Designing a nanobody against a PTS IIB protein

Target, the glucose-like IIB component of a Mannheimia phosphotransferase system (PTS): MFFTKHQVKQGGATHPLTKKENSMSNSLTDKALVVIAALGGKENIVDVYSCITRLRVEVKNTQIVEWDKIKSVGALGVVTSGSVIQSIFGSEAEHYRDEIKRILNI

Starting nanobody: QVQLVESGGGLVQAGGSLRLSCAASGNISDRVWMGWYRQTPGSQRELVATILNFRSSSAGNTNYVDSVKGRFTISGDNAKNTVYLQMSSLKPEDTAVYYCNLGTFDIETVEIYSYWGQGTQVTVSS

Backbone model:
């Protein structure tokens, strides 16, 4: 399956009543953008998944990954297994997976 | 299209203080992150401090590497499109070229752009 680089605009959808500031959602989006950048950007990301405590991202080139940058947004640690970067986010791991997939439209 | 200009480096004695500035110009999106990195000859660049969305008033969006916690403070000034690194209790091991990095996100293309300044030298003498 091939995704275009063009993304759908972020838009108020079905419920204007939820437009009130969602600090958790905004903070997660910002942190997820940093994680994507630290992983080398969309071009370097092959697959995004998670387990209970770890965000797992398969990348093309592990040498360009900025481990300290991932830790700077709250990962307790970063572990590499082959081409898979595992970022320990605890209970937030699934939220990072979903947000990264949403941002990258995958 | 974004330009970053660092300033405020120089020579200072151990225990002293310096304030670095990184002024951003050009078209900057609403979603930015900025960071200070440092580099000594023969080593890779090291992240020092980050501030997320300094153009918003979210106070919880700063982070530091352990070696500078309690000594360095990153902050932003929206009116000047400028990010600062206040460095206190400086040590000889803080000697490095300090670089400002700005990252931004293009909502339409889902692309991340990263911009670097040219760096400012900080030298801490014992």
């Amino acid at each position: 399956m091939f995704f275009t680089k063009h993304q759908v605009k972020q838009g108020g959808a079905t419920h204007p009543l939820t437009k009130k500031e969602n600090s958790m959602s905004n903070s997660l989006t910002d942190k997820a953008l940093v994680v994507i950048a630290a992983l080398g950007g969309k071009e370097n990301i092959v697959d995004v998944y998670s387990c209970i405590t770890r965000l797992r991202v398969e990348v093309k080139n592990t040498q360009i990954v900025e481990w300290d940058k991932i830790k700077s947004v709250g990962a307790l640690g970063v572990v590499t297994s082959g081409s898979v970067i595992q970022s320990i986010f605890g209970s937030e791991a699934e939220h990072y997976r979903d947000e990264i997939k949403r941002i990258l439209n995958i | 299209q974004v330009q970053l200009v660092e300033s405020g480096g120089g020579l200072v004695q151990a225990g002293g203080s310096l304030r670095l500035s990184c002024a951003a110009s050009g078209n900057i999106s609403d979603r930015v992150w900025m960071g200070w990195y440092r580099q000594t000859p023969g080593s890779q660049r090291e992240l020092v401090a980050t501030i997320l969305n300094f153009r918003s008033s979210s106070a919880g969006n700063t982070n530091y590497v352990d070696s500078v916690k309690g000594r360095f403070t990153i902050s932003g000034d929206n009116a000047k499109n400028t990010v600062y690194l206040q460095m206190s209790s400086l040590k000889p091991e803080d000697t490095a070229v300090y670089y400002c990095n700005l990252g931004t996100f293009d909502i339409e293309t889902v692309e991340i752009y990263s911009y670097w300044g040219q760096g400012t030298q900080v030298t801490v003498s014992s």

The site spans the target's helical stretches Asn26 to Lys42, Asp68 to Ser72 and Arg102 to Leu104, plus Glu66 in a loop. Numbering runs sequentially along each chain, without an antibody scheme, and mutations are always in the nanobody. All structures and effects on binding here are computed, not measured. Each variant is built on and compared with the working design, the best so far.

The starting nanobody has no reliable placement on the target, so its contacts are unknown. What do Phe105Leu and Ile107Leu in CDR3 do?

Prediction: The variant scores below the start. It also lacks a reliable placement, so no contact explains the difference.

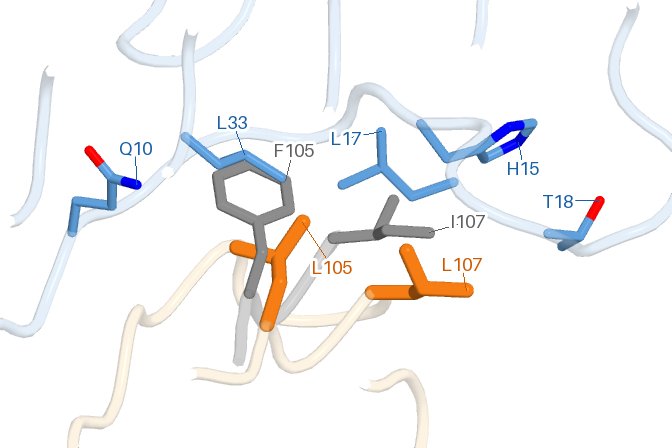
Phe105Leu and Ile107Leu near target Leu17 and Leu33, the old binder overlaid on the new pose, with old side chains gray, new ones orange and target residues blue. The close-ups each come from a single predicted structure, whose polar contacts are dashed; only those that persist from model to model count as bonds in the text.

Again from the start, what about Ile28Leu in CDR1 with Leu52Ile in CDR2?

Prediction: Predicted affinity increases, and this becomes the working design. A defined pose appears, with Ile52 against target Asp30, Val34 and Val73, while Leu28 makes no lasting contact. Isoleucine's branching may suit this partly nonpolar patch, though neither mutation is tested alone.

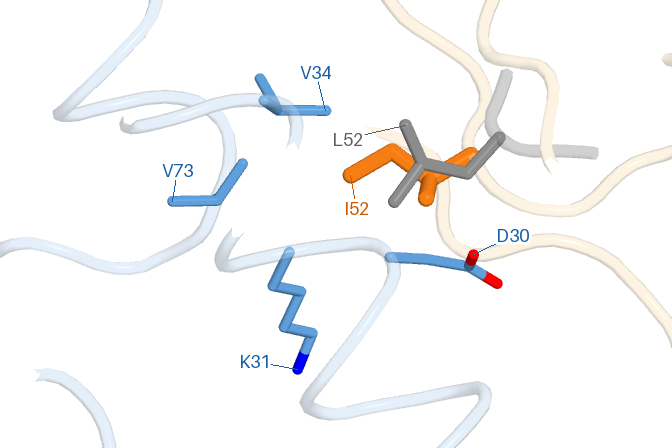
Leu52Ile beside target Asp30, Lys31, Val34 and Val73.

Arg31 in CDR1 now forms a salt bridge with target Asp30, hydrogen-bonds to Asn26 and touches Thr29 and Leu33. Nanobody Thr50 (CDR2) meets target Ser72, and Ile112 (CDR3) meets target Ile36 and Ala37. How do Arg31Asp, Thr50Ser and Ile112Val fare?

Prediction: Predicted binding is far weaker, and the pose becomes uncertain. Aspartate would probably repel target Asp30, and the other two mutations each trim a carbon from a contacting side chain.

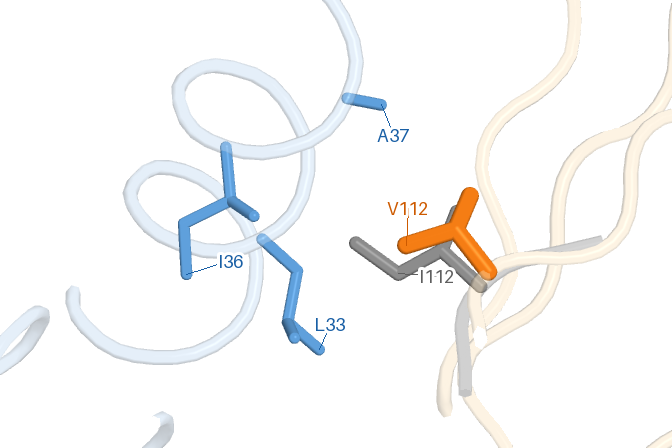
Ile112Val, overlaid on the earlier pose, beside target Leu33, Ile36 and Ala37.

Suppose Arg31Asn replaces that same arginine, while Asp106Trp changes a CDR3 residue with no stable contact. What follows?

Prediction: Predicted affinity decreases, again without a dependable pose. Asparagine lacks arginine's reach and charge, but the bulky tryptophan could also be responsible.

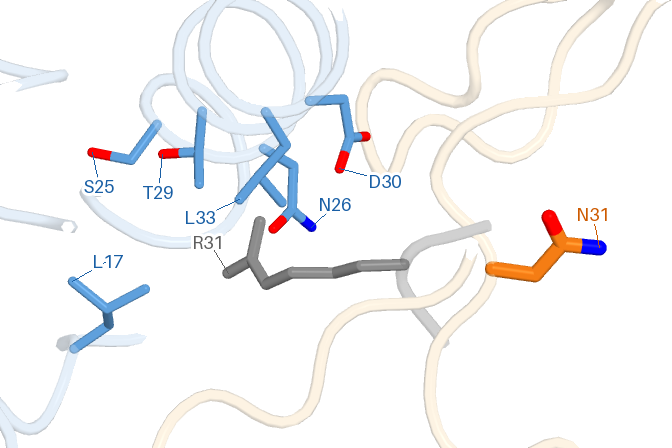
Arg31Asn, overlaid on the earlier pose, near target Asn26, Thr29, Asp30 and Leu33.

Neither Ser58 in CDR2 nor Ser114 in CDR3 holds a contact with the target. Do Ser58Gly and Ser114Asp matter?

Prediction: The pair is predicted to be advantageous and is carried forward. Gly58 stays unengaged, while Asp114 touches target His6 but lies near the like-charged Glu66. Nanobody Val32 gains target Asp30 and Leu33, and nanobody Trp33 gains target Lys69, as Arg31 loses its salt bridge, hydrogen bond and Thr29 contact. These mixed changes do not clearly explain the gain.

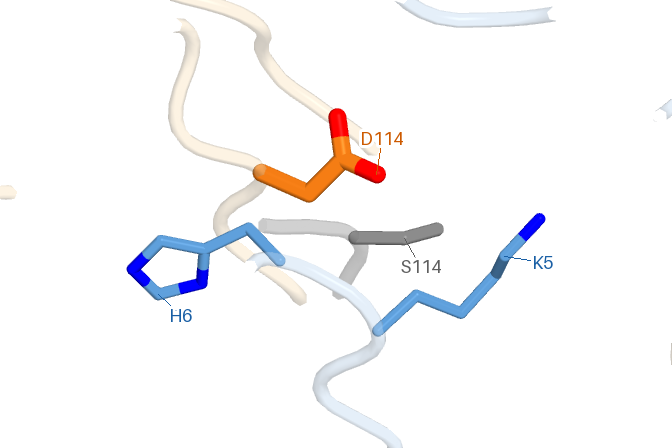
Ser114Asp beside target Lys5 and His6.

In CDR3, Val110 rests against target Leu104, and Tyr113 grazes target His6 and Gln7. What comes of Val110Thr with Tyr113Glu?

Prediction: The variant scores below the working design. The pose moves, Thr110 only brushes target Lys42, Ile103 and Asn105, and Glu113 holds no contact. A hydroxyl may suit this hydrophobic spot less well than valine's methyl.

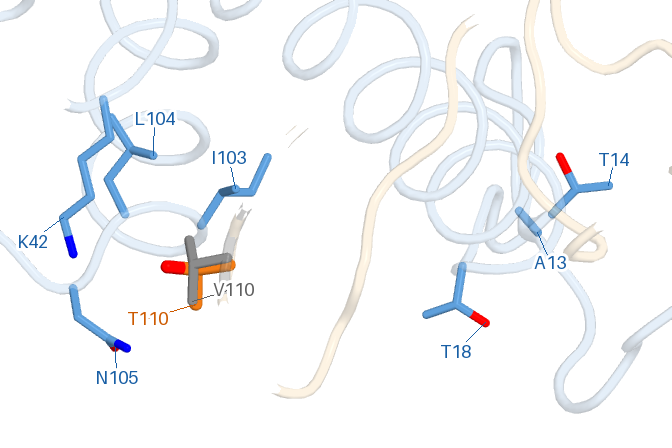
Val110Thr near target Lys42, Ile103, Leu104 and Asn105.

Val110's neighbor Glu111 lies against target Lys9 and hydrogen-bonds to the backbone of Gly11. What happens with Val110Ile and Glu111Val?

Prediction: Predicted affinity is lower. In a shifted pose, Ile110 only skims target Ile103, and Val111, whose side chain cannot hydrogen-bond, disengages. Nanobody Arg31 regains its salt bridge, apparently too little to compensate.

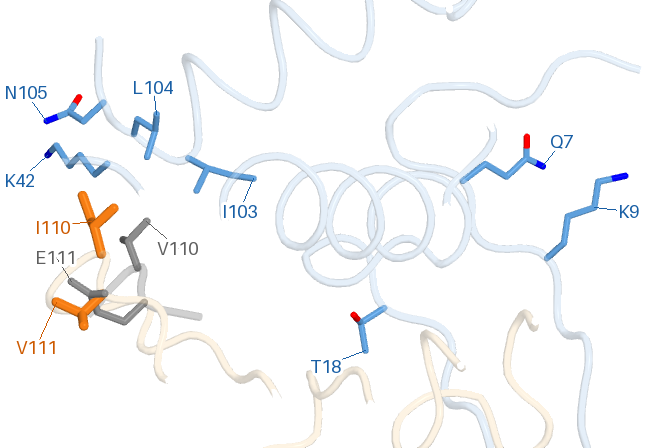
Val110Ile and Glu111Val near target Lys9, Ile103 and Leu104.

Ile52 currently contacts target Lys31. In CDR3, Thr104 has no lasting partner, and Phe105 sits against target Leu33 and Ile103. How do Ile52Leu, Thr104Asp and Phe105Val score?

Prediction: Far below the working design, with no trustworthy pose. Valine may be too small to replace the ring on this hydrophobic surface, although the other mutations could contribute.

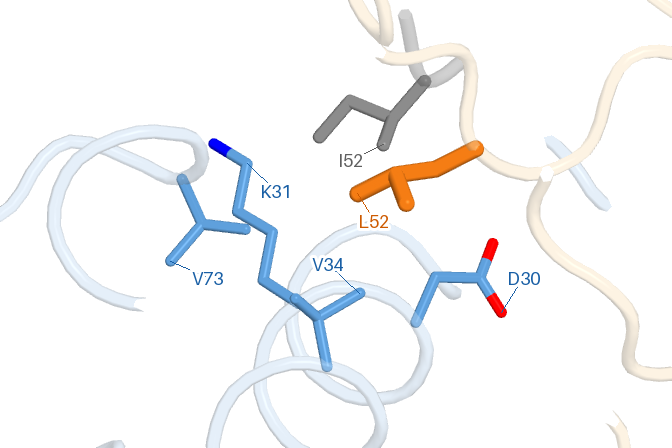
Ile52Leu beside target Asp30, Lys31, Val34 and Val73.

Further along CDR3, Ile107 touches target Asn22, and Glu108 forms a salt bridge with target Lys19. What is the effect of Ile107Tyr and Glu108Gly?

Prediction: The pair is predicted to be tolerated, with no real gain, and is not kept. The pose shifts, Tyr107 meets target His15, and Gly108 loses the salt bridge while Arg31 recovers its own. The Lys19 pairing therefore looks dispensable.

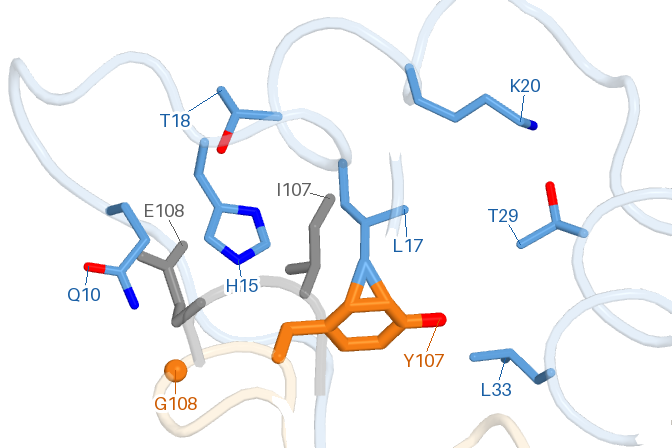
Ile107Tyr and Glu108Gly near target His15, Leu17 and Thr18.

Ile112 lies across target Leu33, Ile36 and Ala37, and Ile52 against target Lys31. What do Ile52Ser and Ile112Asn bring?

Prediction: Predicted affinity decreases sharply, and the nanobody cannot be placed with confidence. Both positions become polar, and asparagine seems especially ill suited to the nonpolar helix face beneath position 112.

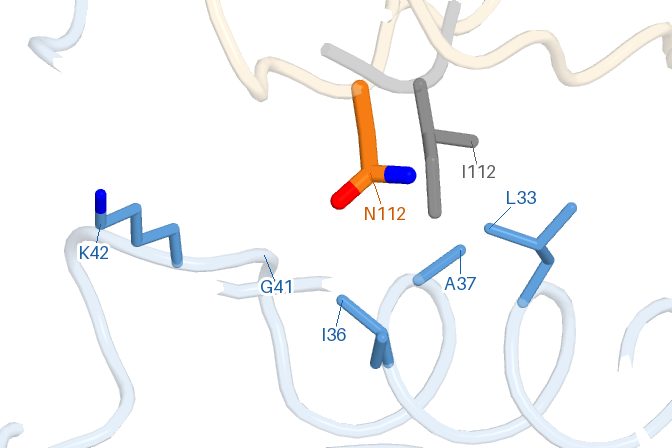
Ile112Asn beside target Leu33, Ile36 and Ala37.

Return to Ile107 and Glu108, which contact target Asn22 and Lys19. How does Ile107Met with Glu108His compare?

Prediction: Predicted binding is weaker. The nanobody repositions, with Met107 on target His6 and His108 unengaged. The earlier variant at these positions lost the same salt bridge without penalty, so that loss alone is an unlikely explanation.

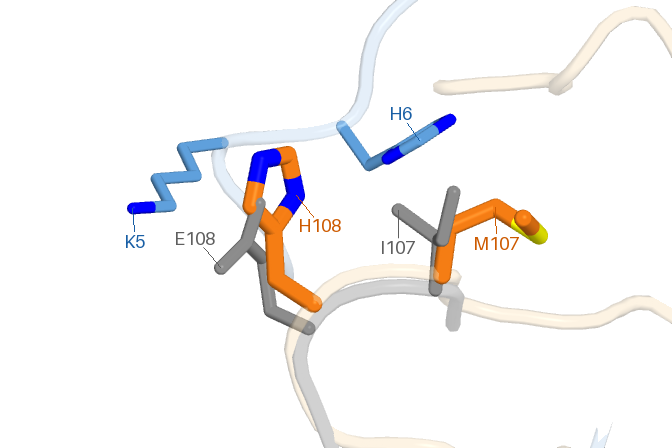
Ile107Met and Glu108His near target Lys5 and His6, with the old binder overlaid on the new pose.

Val32 in CDR1 touches target Asp30 and Leu33, and Phe105 touches target Leu33 and Ile103. What results from Val32Arg and Phe105Leu?

Prediction: The pair is predicted to be highly damaging, leaving no credible pose. Arginine might pair with target Asp30, but it could also crowd Leu33 just as the aromatic cover there is removed.

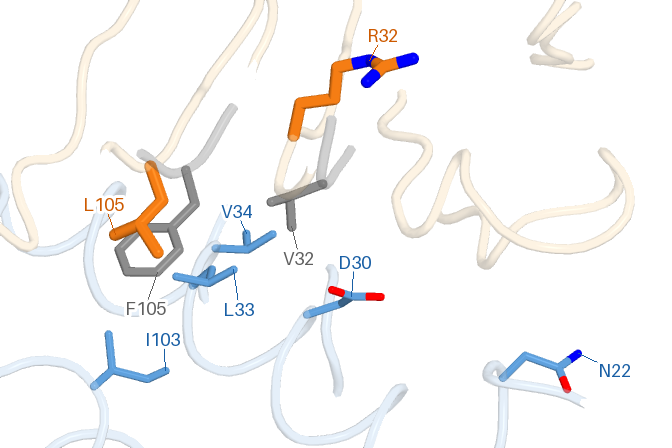
Val32Arg and Phe105Leu near target Asp30, Leu33, Val34 and Ile103.

What if those two residues change through Val32Ala and Phe105His, with Val110Leu altering the valine beside target Leu104?

Prediction: Predicted affinity is lower. The pose shifts and Ala32 loses contact, His105 keeps target Leu33 but not Ile103, and Leu110 moves onto target Ile103. The smaller alanine and more polar histidine probably cover the hydrophobic surface less well.

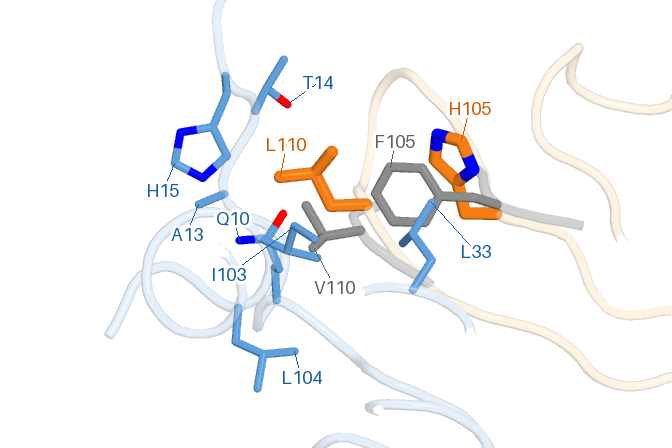
Val110Leu and Phe105His near target Leu33, Ile103 and Leu104.

Asn53 in CDR2 grazes target Ser25 and Asp30, while Gly103 and Asp106 in CDR3 have no stable partners. What do Asn53Gly, Gly103Leu and Asp106Asn do together?

Prediction: Predicted binding is much stronger, giving a new working design. Leu103 lies against target Lys69, Gly53 just brushes target Asp30, and Asn106 stays free. In the shifted pose, Arg31 regains target Asn26, Thr29 and Asp30, while Val32 loses its contacts. Leucine may nestle along the lysine's carbon chain, and glycine may let CDR2 settle, but their shares cannot be separated.

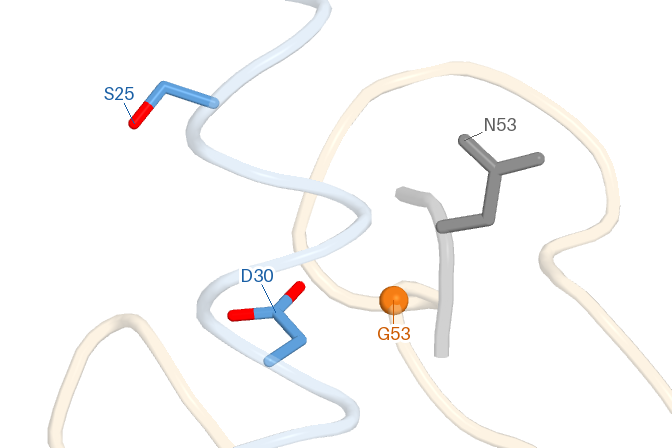
Asn53Gly beside target Ser25 and Asp30.

With Leu103 on target Lys69, Val110 now meets target Ile103, and Ile107 lightly touches target Thr29, Arg102 and Ile103. How do Leu103Tyr, Ile107Asn and Val110Met fare?

Prediction: The variant scores far below the working design. Tyr103 touches target Ala37 and Lys69 and hydrogen-bonds to Glu66 and Lys69, Met110 keeps target Ile103, and Asn107 disengages. However, the pose moves, breaking hydrogen bonds from Arg31 to target Asn26 and Trp33 to target Ser72. The larger side chains may gain local contacts at the expense of overall fit.

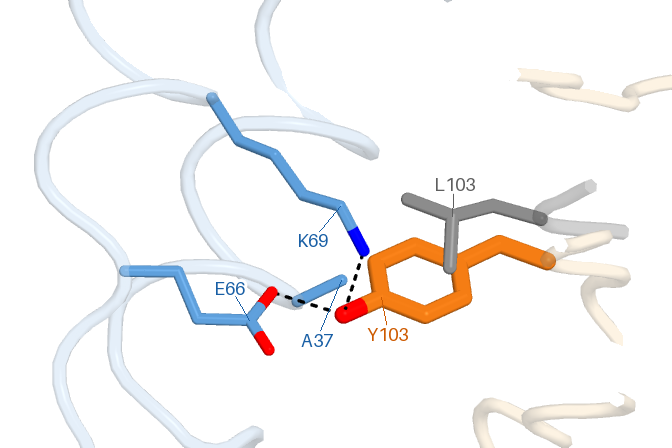
Leu103Tyr beside target Ala37, Glu66 and Lys69.

Ile52 now touches target Asp30, and Asp114 still sits near the negative target Glu66. What about Ile52Leu with Asp114Lys?

Prediction: Predicted affinity is essentially unchanged, so the working design stays. Leu52 contacts target Asp30, Lys31 and Val34, and Lys114 forms a salt bridge with Glu66, while the pose shifts and Arg31 loses target Thr29. The new charge pair may be too exposed to water to add much.

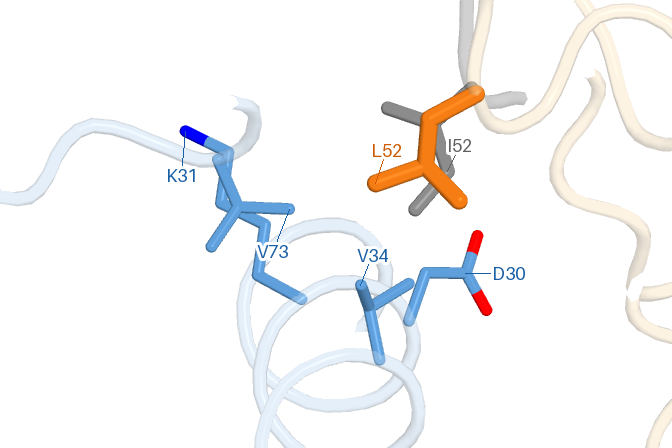
Ile52Leu beside target Asp30, Lys31, Val34 and Val73.

The best design overall carries Ile28Leu, Leu52Ile, Asn53Gly, Ser58Gly, Gly103Leu, Asp106Asn and Ser114Asp. It scores far above the start and has a confidently predicted interface.

Final nanobody: QVQLVESGGGLVQAGGSLRLSCAASGNLSDRVWMGWYRQTPGSQRELVATIIGFRSSGAGNTNYVDSVKGRFTISGDNAKNTVYLQMSSLKPEDTAVYYCNLLTFNIETVEIYDYWGQGTQVTVSS

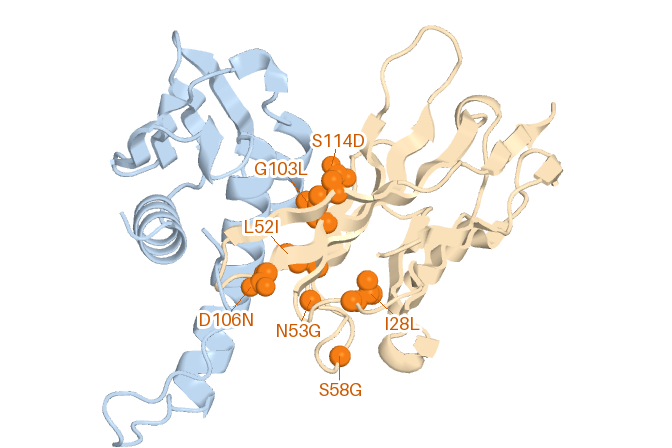
The final complex, target pale blue and nanobody pale orange, with side chains that differ from the start as orange spheres.

What does this target want? Mutations came in groups, so preferences at single positions are inferences. The predictions favor hydrophobic cover from CDR3: Phe105 on target Leu33 and Val34, Ile112 on target Ile36 and Ala37, and a compact Val110 on target Ile103. Around target Asp30, they favor the long, positive Arg31, which also hydrogen-bonds to target Asn26, and an aliphatic side chain at nanobody position 52.

The neighboring helix takes a mix of packing and hydrogen bonds. Target Lys69 is flanked by nanobody Leu103 and Trp33 and hydrogen-bonded by Asn101 and framework Tyr37. Target Asp68 meets nanobody Tyr37 and Leu47, while target Ser72 hydrogen-bonds to nanobody Trp33 and touches Thr50 and Asn63.

The predictions argue against shrinking the nanobody's residues 105 and 112 or making them polar, removing Arg31, or adding bulk at 103 and 110. An extra hydrogen bond or salt bridge near target Glu66 brings no predicted gain in these variants, so judge each new contact by what happens to the rest of the interface.